Designing a minibinder for ribosomal protein bS6

The target is small ribosomal subunit protein bS6, from the Cyanobacteriota/Melainabacteria group: MRKYELLCILKTGFDIESSDQTIASIENAIKGFNGSILITNKIGRKKLAYDIAKNRDAFYVVFDIEIGAEKIIELKRYLKLNETVLRSFVLIKKEKPAKTASRSAMSAN

The starting binder has 77 residues: DEEEILEEILKYLSGYSTSEQFIIILEVLAPFKGNKEIAEKVLEALVEEQVKDANPADKKVLEEDLEDMMDIFEEPQ

This is the structural model for those sequences.
Amino acid sequence: MRKYELLCILKTGFDIESSDQTIASIENAIKGFNGSILITNKIGRKKLAYDIAKNRDAFYVVFDIEIGAEKIIELKRYLKLNETVLRSFVLIKKEKPAKTASRSAMSAN
Amino acid sequence: DEEEILEEILKYLSGYSTSEQFIIILEVLAPFKGNKEIAEKVLEALVEEQVKDANPADKKVLEEDLEDMMDIFEEPQ
């Protein structure tokens, strides 16, 4: 199992339910590949600086997932075949250096 | 100058998650006239870092993702 960030750029539908339906389909596909979704971050609808497949806006979502590396090609294929996914990016989640843990000042002098 | 600007952009982005870095490139950097070439170089640097320790399957997907991102910059209006 490895951790990935999955950035998806989705077609905006006629209403907000179409984006949620696409998100649910992606989540189900991840589970179907024996993955788990740690976080779903719905960034929201944005105007695109460059048209993507003749779309002028899109819905951005980032999934923080855990999935077997052997399944990542299958997941990417699913995303490429999904008509409502304009682009997808499978990014390897890097461990960030832990910030120095700030302890709450429990009592001051 | 161009290398200096690239280094400053990469330093700024290093404080963000990988997905946030890509979103910043697409929304903030790439839309401004004259920034397209730098946005492409920043993206290439980020993908190179990802590929550096990637297994063959991850490397293949990341290289496809780089191509897909570059196609966004090349699409005619």

The site spans the target's strands, including L7, Y60 and R87 through I92, a helix bearing I73, K76 and K80, and a loop around Y50. The binder meets it mainly with its second and fourth helices. All structures and binding effects here are computed rather than measured. Each candidate makes substitutions in the running best, the top design so far.

1. L62Y+M69Q changes two fourth-helix residues: L62 rests against target I92, and M69 against target F89. The change decreases the binder's predicted affinity, and the starting design stays. The complex cannot be modelled reliably, so the new contacts are unknown. Adding bulk and polarity at hydrophobic contacts may be costly, but neither substitution can be singled out.

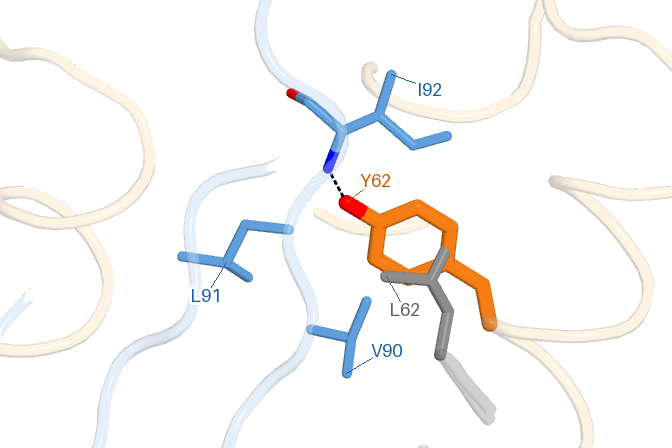
L62Y near target V90, L91 and I92, with the old side chain gray, the new one orange and target residues blue. In every panel, a dashed line is a polar contact in that particular model; the text goes by what most predictions agree on, which may be fewer bonds.

2. V61Q replaces a fourth-helix valine nestled among target I72, I73, K76 and V90. The binder is predicted to hold the target about as firmly, and the substitution is dropped. Glutamine keeps only I72 and V90, while new contacts elsewhere, including binder F22 against target F89, may compensate.

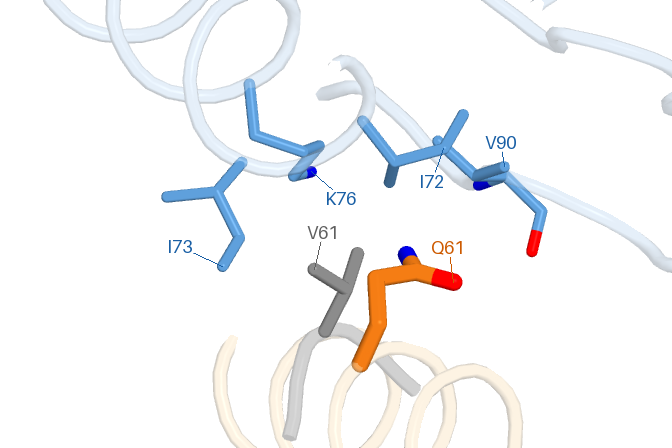
V61Q with target I72, I73, K76 and V90.

3. E27R+Q77D alters E27, a second-helix residue salt-bridged to target K46, and Q77, the binder's last residue, which has no stable contact. Predicted affinity stands level with the running best, which is retained. R27 puts a positive charge beside K46 but lies against it and target Y60, and D77 stays free. The salt bridge appears dispensable.

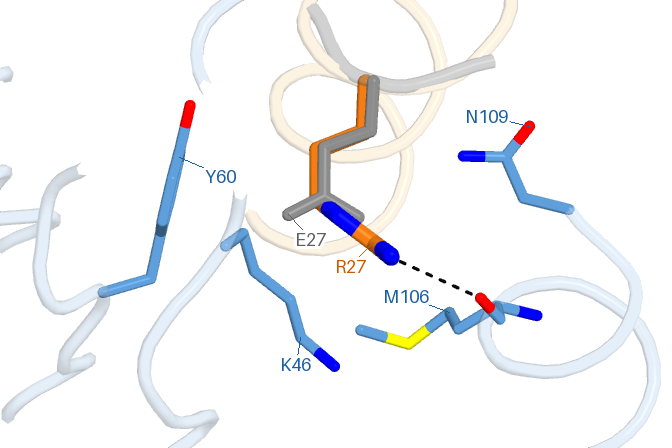
E27R with target K46 and Y60.

4. G15A+E27D changes G15, in the first helix and off the interface, and shortens E27, the partner of target K46. This leaves predicted affinity essentially unaltered, and neither substitution is kept. D27 preserves the salt bridge and A15 makes no lasting contact, so the target probably sees much the same surface.

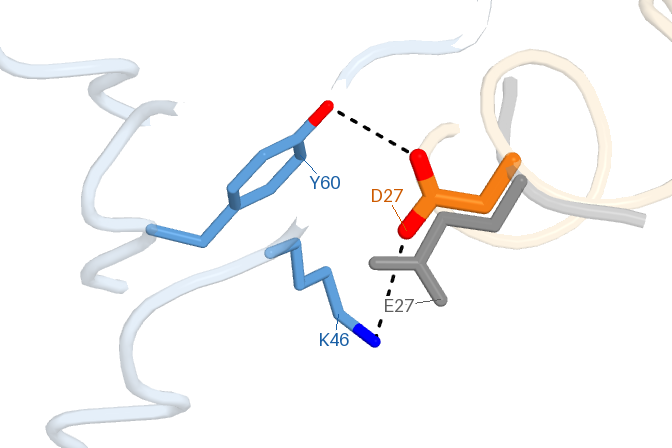
E27D with target K46 and Y60.

5. Q77I makes the binder's unengaged terminal glutamine hydrophobic. The modelled binder holds the target just about as firmly, so the starting design remains. Isoleucine finds no stable partner either, which likely explains the lack of effect.

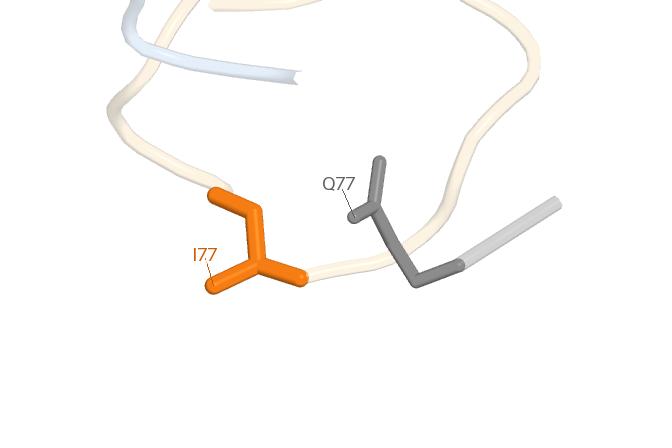
Q77I, with the old binder laid onto the new pose and no target residue close enough to draw.

6. D65T replaces a fourth-helix aspartate that forms a salt bridge with target K76, touches F89 and hydrogen-bonds to the V90 backbone. Predicted affinity rises above the running best, and D65T is carried forward. Threonine gives up the salt bridge but keeps the other interactions, while binder Q77 now reaches target Y50 and D51. A neutral polar group may be easier than a charge to bury beside F89.

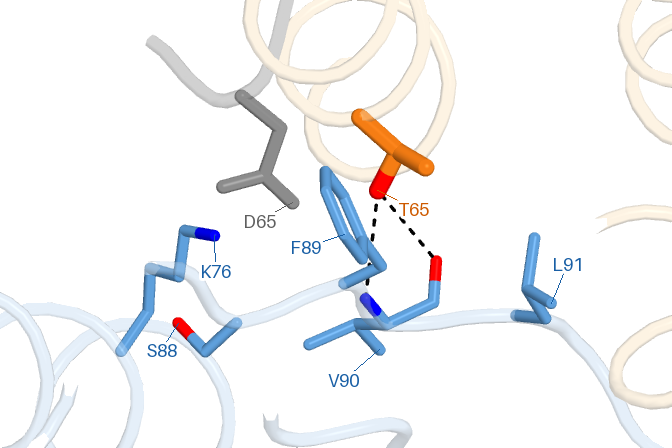
D65T with target K76, F89 and V90.

7. T18P+T65N changes T18, which touches target L91 from the second helix, and T65, which contacts target F89 and the V90 backbone. The change greatly increases predicted affinity, and both substitutions are kept. P18 touches target E5 as well as L91, N65 preserves threonine's contacts, and binder E27 gains a hydrogen bond to target Y60. Proline may steady the start of its helix, and asparagine's amide suits backbone hydrogen bonding, but their contributions cannot be separated.

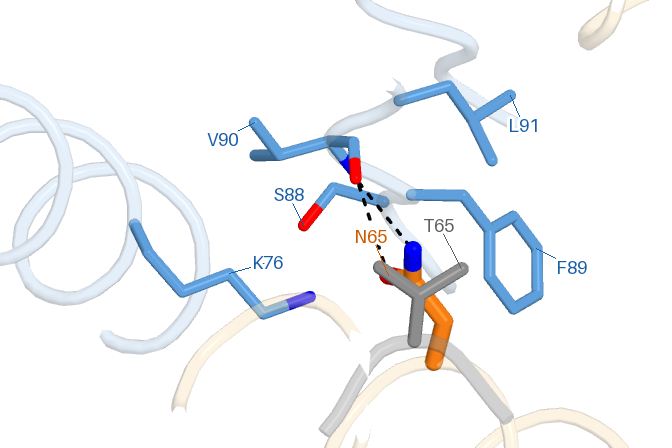
T65N with target K76, F89 and V90.

8. A54V+Q77M alters two loop residues. A54 grazes target I92, while Q77 lies against target Y50 and D51 and hydrogen-bonds to the D51 backbone. The binder is predicted to hold the target far less firmly, and the pair is discarded. Neither new residue makes a stable contact, and binder E27 loses target Y60. Position 77 tolerated changes while free, but may matter now that it is engaged, though A54V could also be responsible.

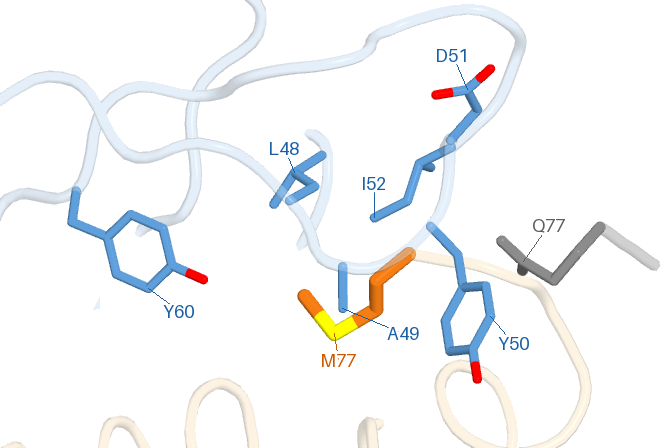
Q77M near target Y50, D51 and I52, with the old binder laid onto the new pose.

9. F73V shrinks a fourth-helix phenylalanine that leans on target Y50. Predicted affinity falls below the running best, so F73 stays. Valine has no lasting contact, and binder A30 also loses Y50. The aromatic ring probably supplies reach and surface that valine lacks.

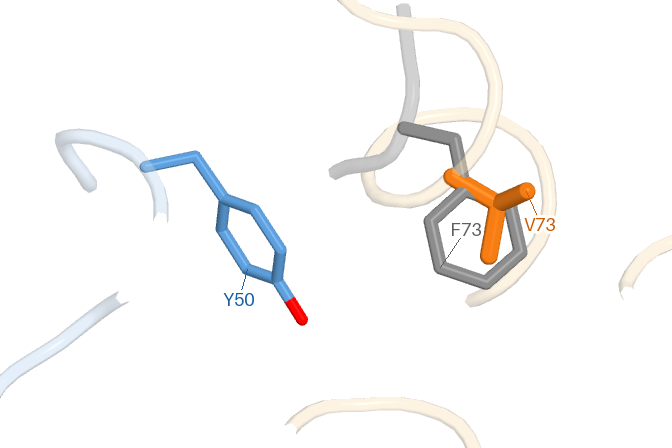
F73V with target Y50.

10. F22Y+E75A changes F22, set against target F89 and L91 from the second helix, and E75, a loop residue that touches target I52, hydrogen-bonds to the A53 backbone and forms a salt bridge with R87. The change increases predicted affinity, giving a new running best. Y22 retains both hydrophobic contacts, A75 disengages, and binder K60 picks up target I73. The contacts do not readily explain the gain, and neither substitution is tested alone.

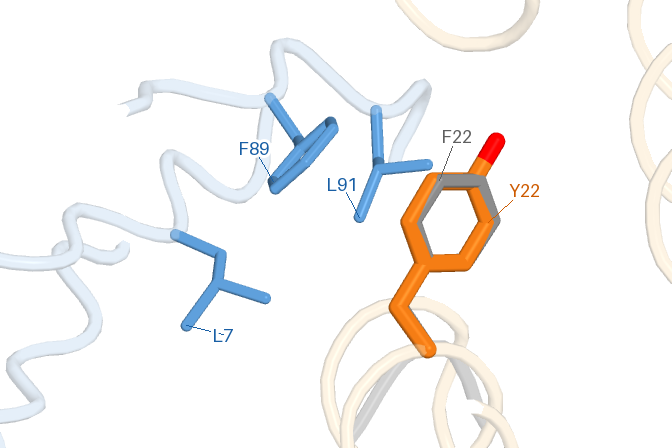
F22Y with target L7, F89 and L91.

11. E49R+D68A removes two acids: E49 in the third helix, which brushes target K94, and D68 in the fourth, salt-bridged to target K76. The modelled binder holds the target less firmly, and both are dropped. R49 finds no steady partner, A68 only skims target R87 and F89, and binder Q50 loses target I92. A less negative binder may fit these lysines less well.

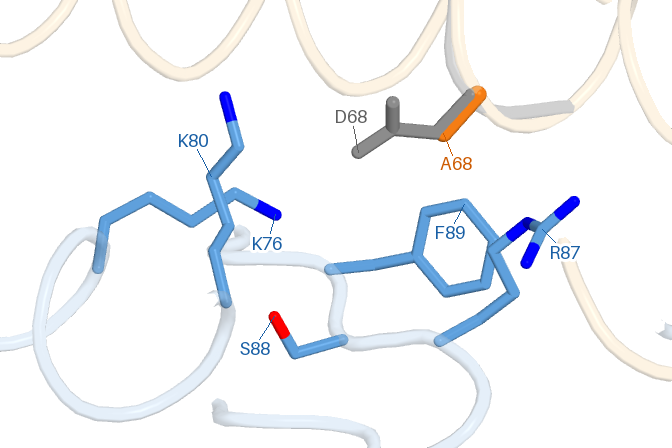
D68A with target K76, K80, R87 and F89.

12. N65Y+I72W enlarges two fourth-helix residues. N65 contacts target F89 and the V90 backbone, and I72 sits among target Y50, I52 and R87. Predicted affinity stands far below the running best, which is retained. No dependable binding arrangement emerges. One or both rings may be too large for these spaces.

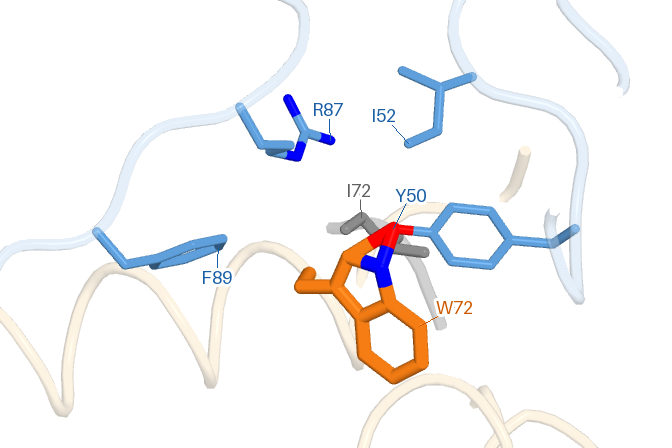
I72W with target Y50, I52, R87 and F89.

13. F73V is now tried in the binder carrying Y22 and A75, where F73 still touches target Y50. It decreases predicted affinity and is set aside. Valine again fails to reach the target, and this time binder P31 loses Y50. The repeat suggests that F73 helps seat the binder against this loop.

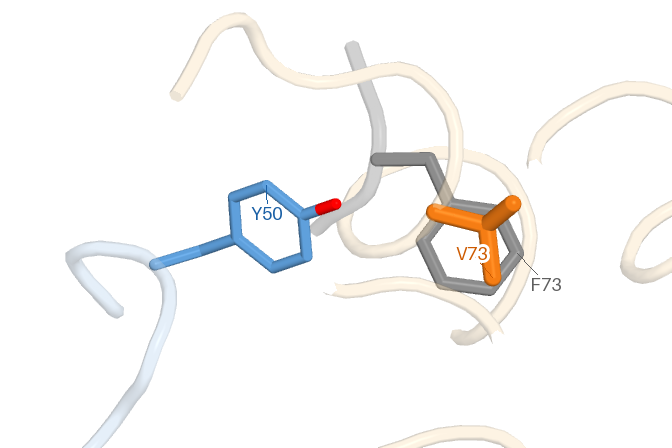
F73V beside target Y50.

14. L26W+Q77V changes L26, a second-helix residue lightly touching target I9, A49, Y50 and Y60, and Q77, which engages target Y50 and D51. The binder is expected to hold the target far less firmly, and neither is kept. W26 contacts target I9, I52, Y60, R87 and F89 and hydrogen-bonds to Y60. However, V77 disengages, and binder A30 and P31 lose Y50. Tryptophan may wedge the surfaces apart, or losing Q77 may outweigh its new contacts.

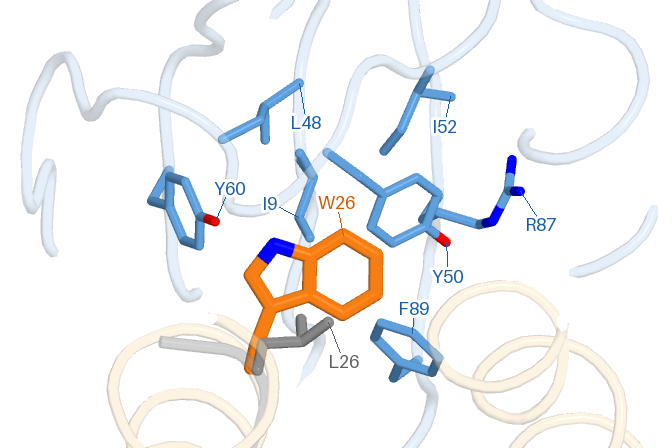
L26W with target I9, Y50, I52, Y60, R87 and F89.

15. Y16F+S19M alters Y16, a loop residue without stable target contact, and S19, which touches target V62 and hydrogen-bonds to E5 from the second helix. Predicted affinity drops far below the running best, and the pair is discarded. F16 stays off the target. M19 touches target E5, L7, V62 and L91 but loses the hydrogen bonds, while binder P18 loses E5 and L91, and binder I23 loses L7. Methionine plausibly crowds its neighbors, although Y16F may contribute.

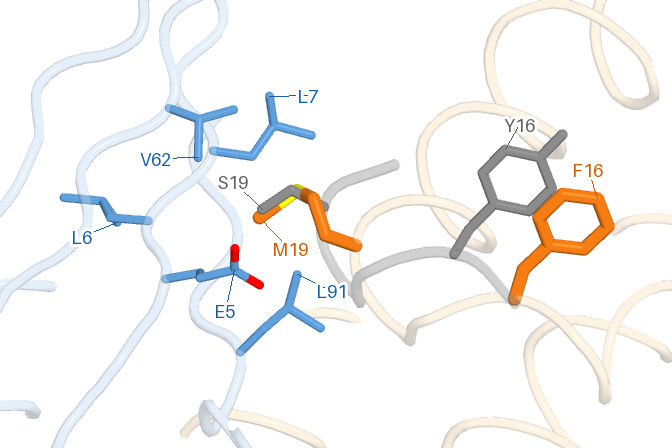
Y16F+S19M with target E5, L7, V62 and L91.

16. E27T+F73V replaces E27, hydrogen-bonded to target Y60, and F73, the partner of target Y50. The change greatly decreases predicted affinity and is not kept. T27 only grazes target K46 and Y60, and V73 makes no stable contact. The loss exceeds that of F73V alone, suggesting that threonine is too short to replace glutamate in this pose.

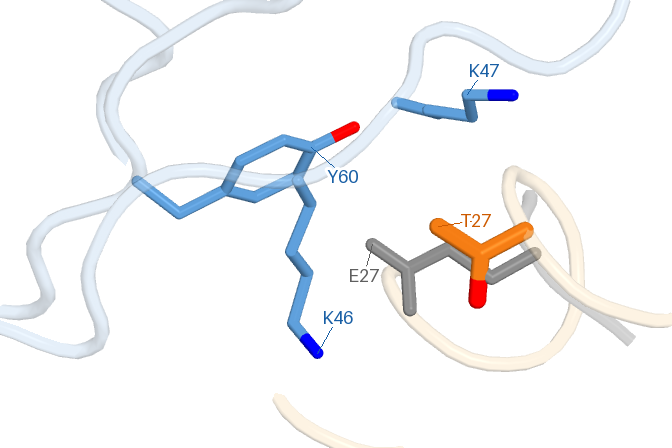
E27T with target K46, K47 and Y60.

The overall best is candidate 10, which carries T18P+F22Y+D65N+E75A and is predicted, with a confidently modelled interface, to bind far better than the start: DEEEILEEILKYLSGYSPSEQYIIILEVLAPFKGNKEIAEKVLEALVEEQVKDANPADKKVLEENLEDMMDIFEAPQ

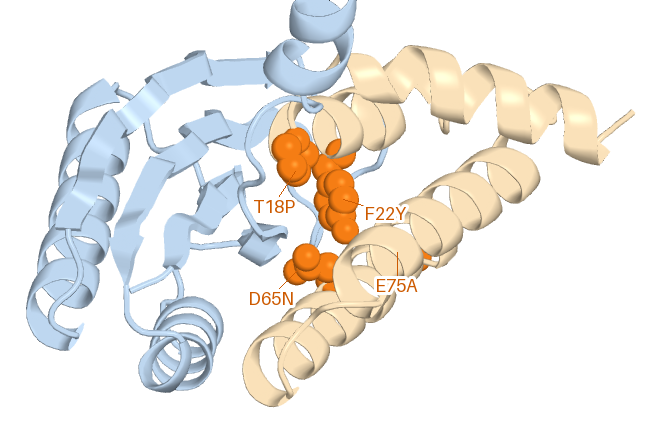
The final complex, with the target pale blue, the binder pale orange and side chains that differ from the start as orange spheres.

The predictions favor hydrophobic cover for the target's strands: binder P18, Y22, I23, L62 and M69 meet target L7, F89, L91 and I92. Compact polar residues sit alongside, with binder S19 bonding to target E5 and a neutral residue at 65, asparagine or threonine, bonding to the target's V90 backbone.

Around target Y50, they favor an aromatic ring at binder position 73, supported by A30, P31, I72 and, once engaged, Q77. Binder E27 reaches target Y60, and the acids D58, E64 and D68 pair with target R2, K80 and K76, though the salt bridges once made from positions 27, 65 and 75 appear expendable.

The predictions argue against shrinking F73 to valine. More tentatively, since these substitutions came in pairs, they disfavor bulkier residues at binder positions 19, 26, 62, 65 and 72, hydrophobic replacements for an engaged Q77, and removing acids near the target's lysines at positions 49 and 68.